# A helical minibinder on a Bacteroidota response regulator

The surface that this binder covers on its target, a response regulator from Bacteroidota, is built mostly from short helices and the loops around them. Aromatic and aliphatic side chains lie exposed there, interspersed with basic and acidic ones. The binder, an 82-residue miniprotein, meets this surface with two helices.

Target sequence: MATIFLVDDDFDFLYQSKIWFSQANYKVITCQSSIEAAEQIKNIKPDIALIDLMMETNDSGFILARKIKQQYPDIPVIMLTAVSSELGISFDANEKESKSWLFVDAIIDKGKDFKYIQKIIEQYIS

Starting binder: MTPEQKKERKRLKRELYKNIFLLGLAIQVFVYDVKEYKEAKENGAPKEEVEKYLKLVQPSSAAISSKSTAVARLEAELAKLN

Predicted starting complex, target first:
Amino acid sequence: MATIFLVDDDFDFLYQSKIWFSQANYKVITCQSSIEAAEQIKNIKPDIALIDLMMETNDSGFILARKIKQQYPDIPVIMLTAVSSELGISFDANEKESKSWLFVDAIIDKGKDFKYIQKIIEQYIS
Amino acid sequence: MTPEQKKERKRLKRELYKNIFLLGLAIQVFVYDVKEYKEAKENGAPKEEVEKYLKLVQPSSAAISSKSTAVARLEAELAKLN
């Protein structure tokens, strides 16, 4: 049973995500803040981390992703963004920015349904 | 404006906004990486750690330049459709 580490300050998103991924046979660890997440990751190695890009500050998610990659270089880290289709922009799992200068494994749109997010997770921990 | 021009304008606006977002993020990444490099060096961190942060600065600096250029180009292209 793979462990998803999910960090997002949106309680409803965390709650729905935990239900969905638990039903898909994942263990889900949720945190509502980058501070809480940084403390938990010290002693917990997840199989994958999903980090909201825009938490307490504009760079809180990015900083957390850097810390996770420093401690666990081998686990995939996916950034989630709420930058949505109403602004006319979208991200997919193959965005070159993730690897060229962000050094995370992917950036994906948080507005996608959980089935899509699960398929991306499966690409990294299958 | 023709249907083709309306479609092109919408496409350019989406690309413009994406590059503006990425530019802002690249600036944040660059500032963070420069700060970490300076702190690691001043605190006497292992050379491997200092070099790791220094290696992160060039890609984010290049991204700032690349996204700035893309924003300027896309704004010029949009101006042609008005």
């Amino acid at each position: 049973m793979a462990t998803i580490f999910l960090v997002d300050d949106d309680f409803d998103f965390l709650y729905q995500s935990k239900i969905w991924f638990s039903q898909a046979n994942y263990k889900v660890i949720t945190c509502q803040s980058s501070i809480e997440a940084a403390e938990q990751i010290k002693n917990i190695k997840p199989d994958i981390a999903l980090i909201d890009l825009m938490m307490e500050t504009n760079d809180s998610g990015f900083i957390l992703a850097r810390k996770i990659k420093q401690q666990y270089p081998d686990i995939p880290v996916i950034m989630l963004t709420a930058v949505s289709s109403e602004l006319g922009i979208s991200f997919d799992a193959n965005e070159k920015e993730s690897k060229s200068w962000l050094f995370v494994d992917a950036i994906i749109d948080k507005g996608k349904d959980f089935k899509y997010i699960q398929k991306i997770i499966e690409q990294y921990i299958s | 404006m023709t249907p083709e021009q309306k479609k092109e304008r919408k496409r350019l606006k989406r690309e413009l906004y994406k590059n503006i977002f990425l530019l802002g993020l690249a600036i944040q990444v660059f500032v963070y990486d420069v700060k970490e490099y300076k702190e690691a060096k001043e605190n006497g961190a292992p050379k491997e750690e200092v070099e790791k942060y220094l290696k992160l600065v060039q890609p984010s600096s290049a991204a700032i330049s690349s996204k700035s250029t893309a924003v300027a180009r896309l704004e010029a292209e949009l101006a042609k459709l008005n």

All structures here are models, and every effect on binding is a computed estimate that no experiment has tested. Each mutant is made from, and compared with, the best design so far, called the reference. Substitutions are always in the binder, and the residues they contact belong to the target.

## Y17->F, K18->R and Y32->W

All three positions lie on helix 1. Y17 grazes L87 and I89, and Y32 rests against F62 and I63. K18 contacts I89 and F91, hydrogen-bonds to the S90 backbone and forms a salt bridge with E95.

It seems from the model that this mutant binds far less strongly than the starting design, which remains the reference. No reliable bound arrangement emerges, so the loss cannot be traced to particular contacts, conservative though each substitution looks.

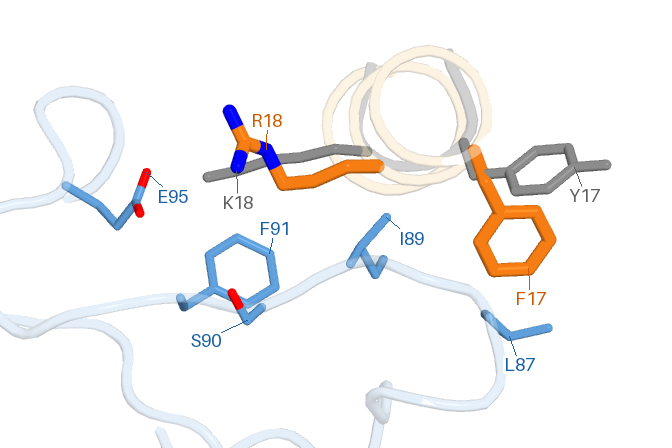
K18->R and Y17->F near target I89, S90 and E95, with the mutant laid onto the earlier design's pose; in all close-ups old side chains are gray, new ones orange and target residues blue. Only one of the repeated predictions is pictured each time, with dashes for its possible hydrogen bonds; some don't hold up in repeat predictions, and the text doesn't count them.

## A26->V and A63->G

A26 on helix 1 and A63 on helix 2 both lie against the target's W101.

Set against the reference, the mutant is predicted to be a roughly equivalent binder, and it is not kept. V26 still meets the indole ring, while G63 only brushes it. This region appears to tolerate modest changes in size.

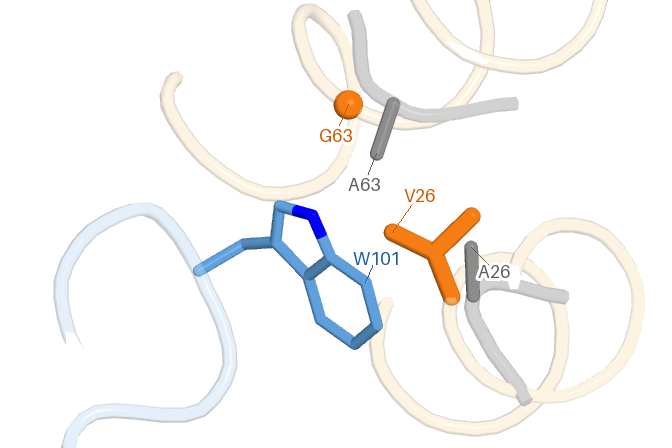
A26->V and A63->G beside target W101.

## L22->F, F30->H and K52->F

L22 on helix 1 touches F91, E97 and W101. Neither F30, on the same helix, nor K52 on helix 2 has a lasting partner.

The mutant brings a predicted gain in affinity and becomes the reference. F22 contacts F91, E95, W101 and I107, and F52 spreads across R66, K69, Q70 and F103, while H30 stays out of the interface. Either new ring may help: one reaches further into a hydrophobic patch, and the other replaces a positive charge near basic side chains whose aliphatic stems it can cover.

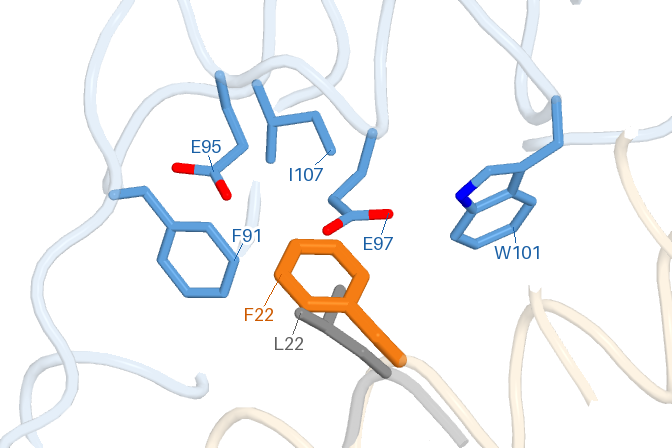
L22->F among target F91, E95, E97, W101 and I107.

## L25->W and S60->Y

L25, midway along helix 1, sits against L53, W101 and L102. The binder's S60 on helix 2 only skims W101.

The modeled interface is far worse than that of the reference, and the mutant is discarded. It finds no dependable docking position. Two large rings directed toward W101 may simply need more room than there is.

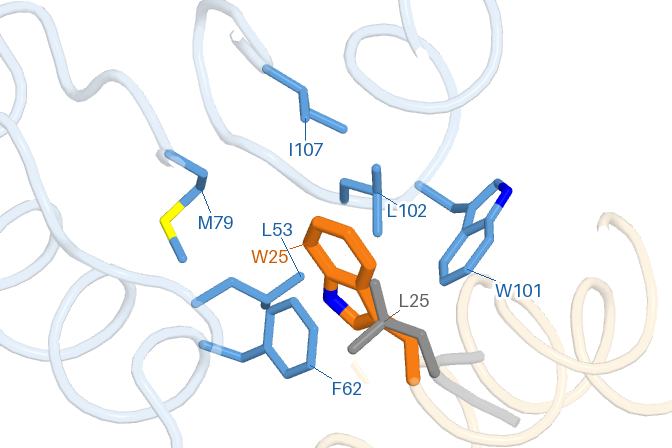
L25->W with target L53, F62, W101 and L102.

## A26->G and Y32->R

A26 touches W101, and Y32 now lies over F62, I63 and R66.

This mutant is expected to bind less tightly than the reference and is set aside. G26 hardly reaches W101, and R32 keeps only I63. Glycine gives up both contact and helix stability, while arginine brings a like charge toward R66; either could explain the loss.

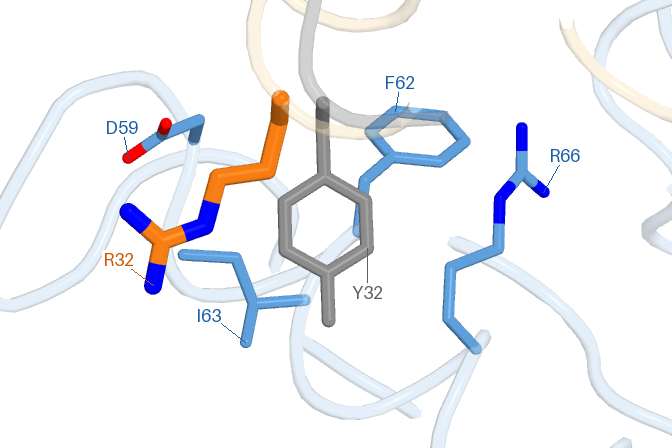
Y32->R near target F62, I63 and R66.

## A26->Y and F52->N

A26 offers its methyl group to W101, and F52 covers R66, K69, Q70 and F103.

The mutant appears, by prediction, to bind far less strongly than the reference, which stands. No trustworthy complex is obtained. Tyrosine may be too large for a site that accepts valine, and asparagine gives up the broad face of the phenyl ring.

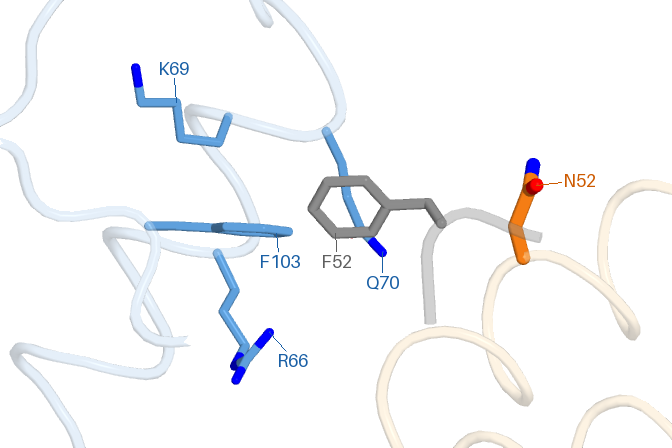
F52->N with target R66, K69, Q70 and F103.

## V29->A and Y53->W

V29 on helix 1 contacts F62 and W101. Y53 on helix 2 makes glancing contact with R66 and Q70.

Beside the reference, this is a comparable binder in the model, and neither substitution is retained. A29 keeps both aromatic partners, and W53 settles onto R66 and Q70. The binder's Q28 and Y32 lose F62, however, so gains and losses may cancel.

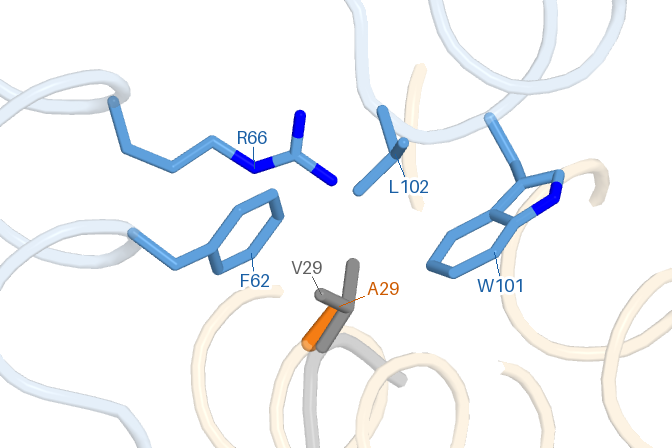
V29->A beside target F62, R66, W101 and L102.

## K18->N and F52->N

In the reference, K18 touches I89 and pairs with E95, while F52 lies on the patch around K69 and Q70.

Predicted affinity falls, and the reference is unchanged. N18 keeps I89 but loses the salt bridge, and N52 has no regular partner, so both may contribute. Since a complex still forms with N52, A26->Y is the likelier reason that none was found in the earlier pairing.

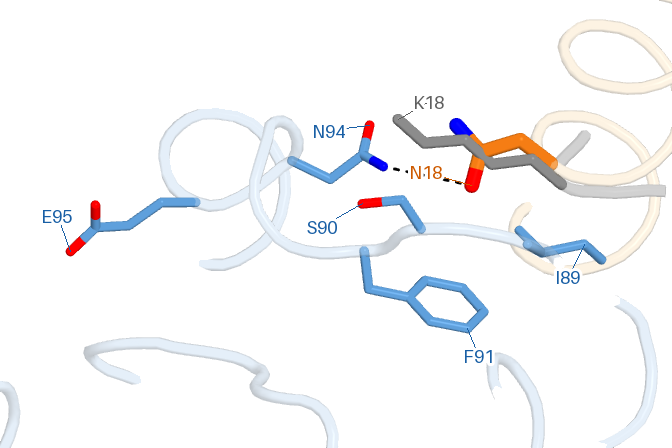
K18->N near target I89, S90, F91 and E95.

## V29->F and F52->Y

V29 lies against F62 and W101, and F52 against R66, K69, Q70 and F103.

The interface is computed to be much poorer than that of the reference, and the mutant is dropped. F29 adds R66 and L102 to its partners. Y52 hydrogen-bonds to the R66 backbone and keeps Q70, but leaves K69 and F103. The contacts do not readily explain so large a loss, although crowding at position 29 is possible.

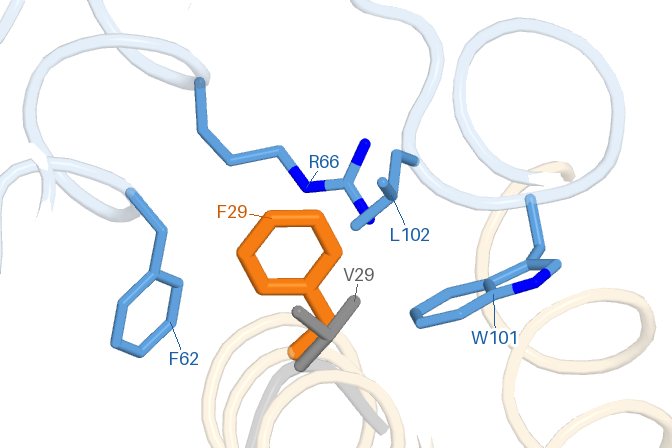
V29->F with target F62, R66, W101 and L102.

## Q28->M, Y53->W and P59->L

Q28 on helix 1 touches F62. On helix 2, Y53 grazes R66 and Q70, and P59 meets W101.

The model has this mutant binding less tightly than the reference, so it goes no further. W53 rests on R66 and Q70 and L59 keeps W101, but M28 trades F62 for D59, an unpromising partner for a nonpolar side chain. The binder's F22 also loses I107 and its L25 loses L53, suggesting that helix 1 sits less well.

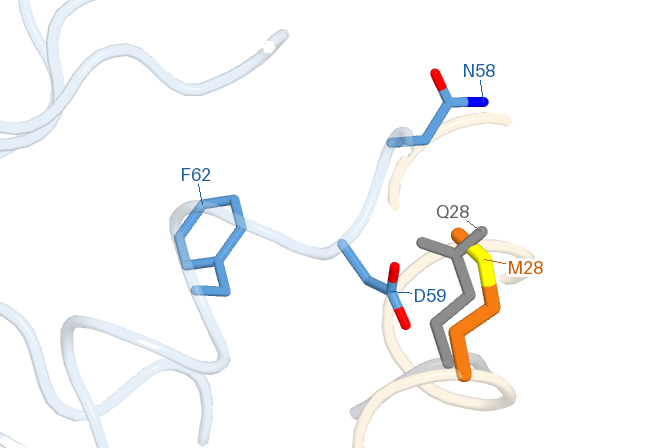
Q28->M near target N58, D59 and F62.

## Y17->R, F21->L and D33->Q

Along helix 1, Y17 touches I89, F21 nestles against L53, V83 and F91, and D33 forms a salt bridge with R66.

Binding seems far weaker than for the reference in the prediction, and the mutant is rejected. Its placement on the target is uncertain. Losing an aromatic anchor and a charge pair together is a plausible cause, but no single substitution can be blamed.

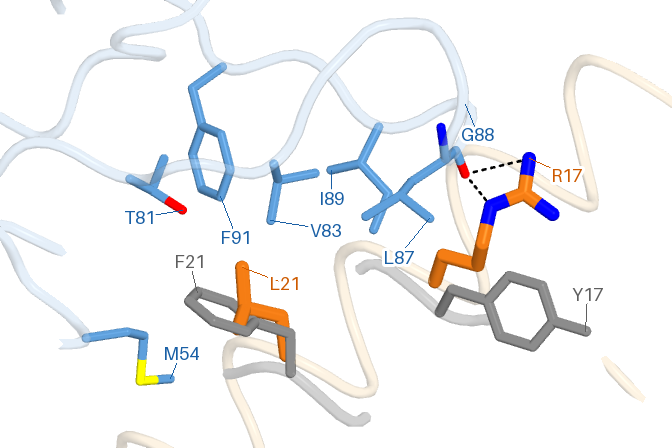
F21->L and Y17->R with target V83, L87, I89 and F91.

## F22->K and F52->N

F22 contacts F91, E95, W101 and I107, while F52 covers the patch from R66 to Q70 and reaches F103.

Compared with the reference, this is a much weaker predicted binder and is not adopted. K22 keeps F91, forms salt bridges with E95 and E97 and hydrogen-bonds to S98, but abandons W101 and I107. N52 again lacks a partner. The new polar bonds, which must compete with water, apparently cannot repay the loss of both rings.

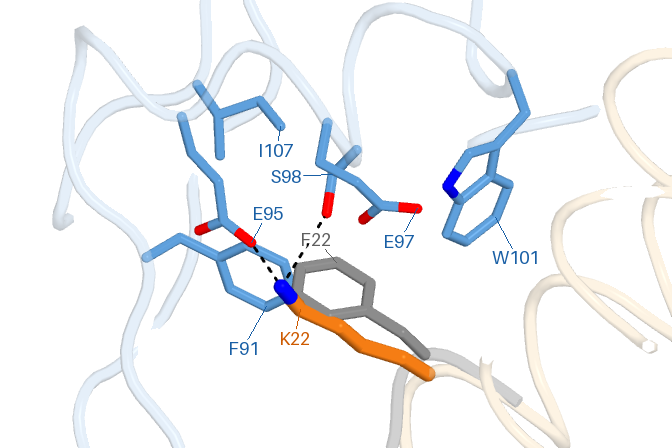
F22->K among target F91, E95, E97, S98 and W101.

## K18->P, L25->M and D33->S

K18 and D33 form the salt bridges to E95 and R66. Between them, L25 contacts L53, W101 and L102.

The predicted loss of affinity is large, and the reference stays. No credible bound structure results. Both charge pairs are removed and proline is liable to distort helix 1, so the result says little about methionine.

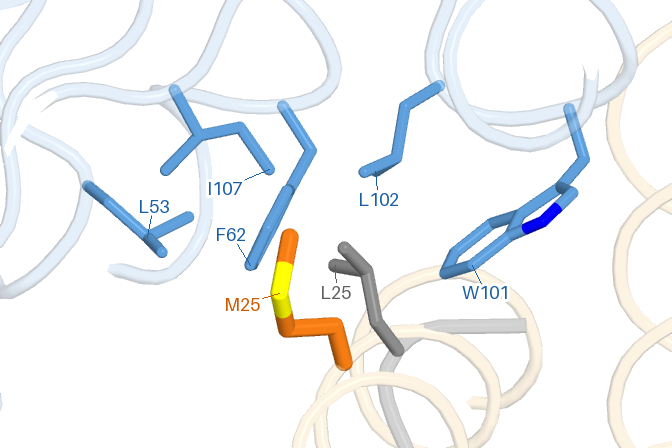
L25->M with target L53, F62, W101 and L102.

## F52->T and L56->D

These helix 2 residues both touch R66 and F103, and F52 also meets K69 and Q70.

The resulting interface is likely, on the model, to be far worse than that of the reference, and the pair is left behind. T52 loses its hold on the target. D56 stays beside F103 without forming a salt bridge to R66, so a charge probably sits uncompensated where nonpolar packing used to be.

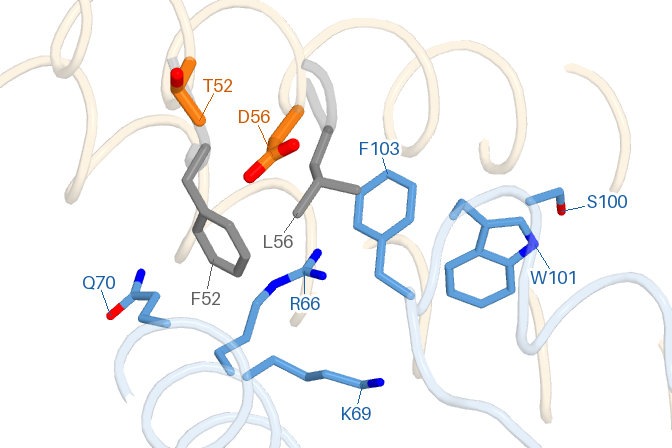
F52->T and L56->D near target R66, K69, Q70 and F103.

## L25->A and V31->A

L25 touches L53, W101 and L102, whereas V31, also on helix 1, makes no persistent contact.

This mutant is predicted to bind more tightly and takes over as the reference. A25 meets F62 and W101, and A31 remains clear of the target. Nearby, the binder's F21 gains F62, and its K18 recovers F91 and the hydrogen bond to the S90 backbone. A smaller residue at 25 may let the helix seat better, though A31 could also help by favoring helical structure.

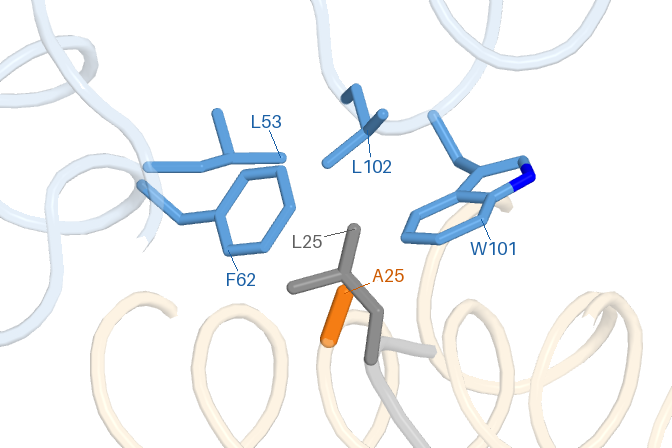
L25->A with target L53, F62, W101 and L102.

## Y17->R and Y53->W

In the new reference, Y17 leans on L87 and Y53 on Q70.

The mutant seems to bind more strongly in the model, and both substitutions are carried forward. R17 keeps L87 and hydrogen-bonds to the backbone of L87 and G88, while W53 spans R66 and Q70. Arginine suits exposed loop carbonyls, and an indole can cover long polar side chains. Both substitutions appeared earlier in mutants that brought no gain, so their value probably depends on the accompanying residues.

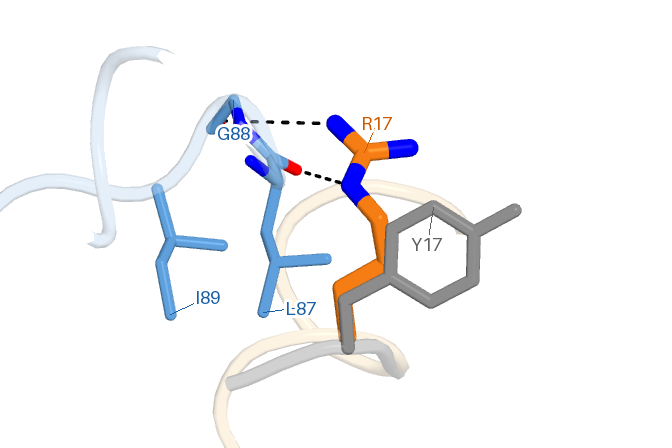
Y17->R beside target L87, G88 and I89.

## F21->V and F52->E

F21 now contacts L53, F62, V83, I89 and F91, and F52 touches K69 and Q70.

Set against the reference, the mutant is a weaker binder by prediction and is passed over. V21 only brushes L53, M54, L87 and I89, and E52 finds no stable partner despite the basic residues nearby. Valine is probably too short to fill the hydrophobic site, and opposite charge does not guarantee a salt bridge.

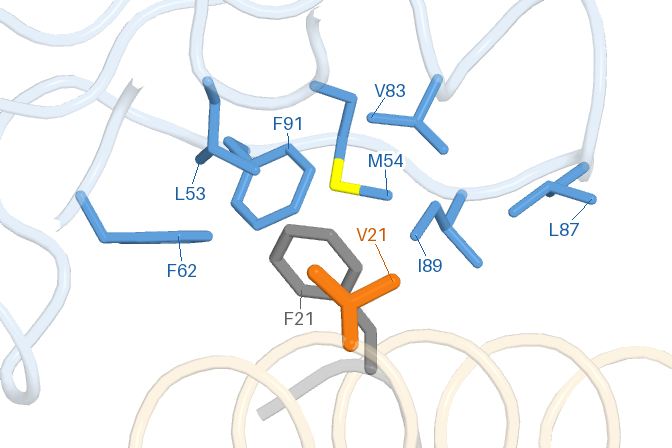
F21->V among target L53, F62, V83, I89 and F91.

## A25->S, A63->S and K67->F

A25 touches F62 and W101, and A63 touches W101. The binder's K67 on helix 2 forms a salt bridge with E97.

Predicted affinity drops sharply, and the reference holds. Both serines keep the alanines' partners, and F67 lies against E97 and W101 with no charge to offer. The binder's R17 and K18 lose their hydrogen bonds to G88 and S90. Burying hydroxyls against aromatic rings may add to the cost of the broken salt bridge.

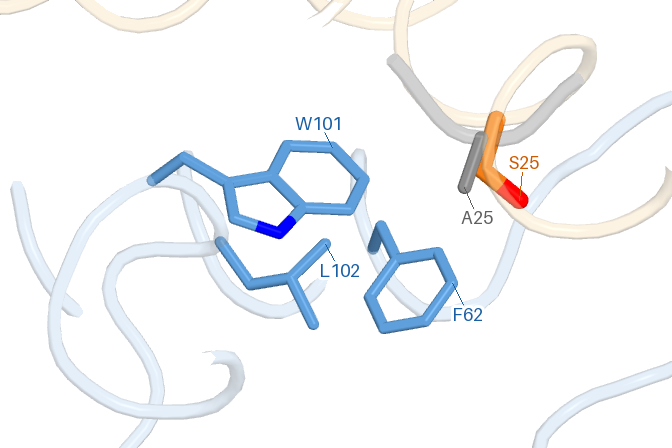
A25->S with target F62, W101 and L102.

## F22->I and A63->P

F22 reaches F91, E95, E97, W101, L102 and I107, while A63 rests against W101.

The computed interface is far worse than that of the reference, and the mutant is not taken up. I22 retains only W101. P63 still touches that ring but may bend helix 2, and the hydrogen bonds to G88 and S90 are again lost. A branched aliphatic side chain appears unable to match the reach of phenylalanine.

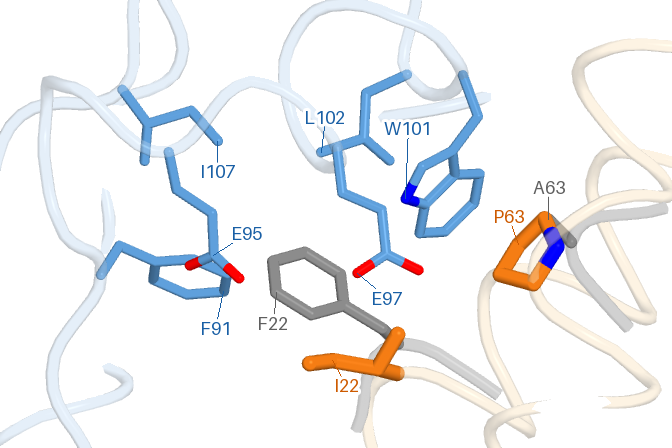
F22->I and A63->P with target F91, W101, L102 and I107.

## What the target asks of a binder

The best design carries Y17->R, L22->F, L25->A, F30->H, V31->A, K52->F and Y53->W. It is predicted to bind far better than the starting design, and its interface is modeled with confidence.

Final binder: MTPEQKKERKRLKRELRKNIFFLGAAIQVHAYDVKEYKEAKENGAPKEEVEFWLKLVQPSSAAISSKSTAVARLEAELAKLN

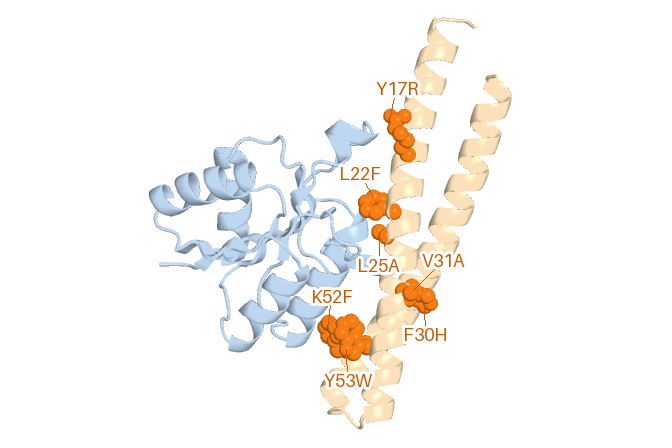
The final complex, with the target in pale blue, the binder in pale orange and side chains that differ from the start as orange spheres.

Because substitutions always came in groups, preferences at single positions are inferences. The predictions favor phenylalanines at binder positions 21 and 22, covering the hydrophobic surface formed by the target's L53, V83, F91, W101 and I107. Where the binder crosses the target's F62 and W101, they favor compact nonpolar residues: alanine at 25 and 63, and alanine or valine at 26 and 29. On helix 2 they favor F52, W53 and L56 over the target's R66, K69, Q70 and F103.

Polar contacts frame this core. The binder's R17 and K18 hydrogen-bond to the target's loop backbone, and its K18, D33 and K67 pair with the target's E95, R66 and E97, respectively. The predictions argue against breaking those pairs, shrinking or charging the aromatic anchors, putting large rings or hydroxyls where the small residues meet W101, and placing proline at helical positions 18 or 63.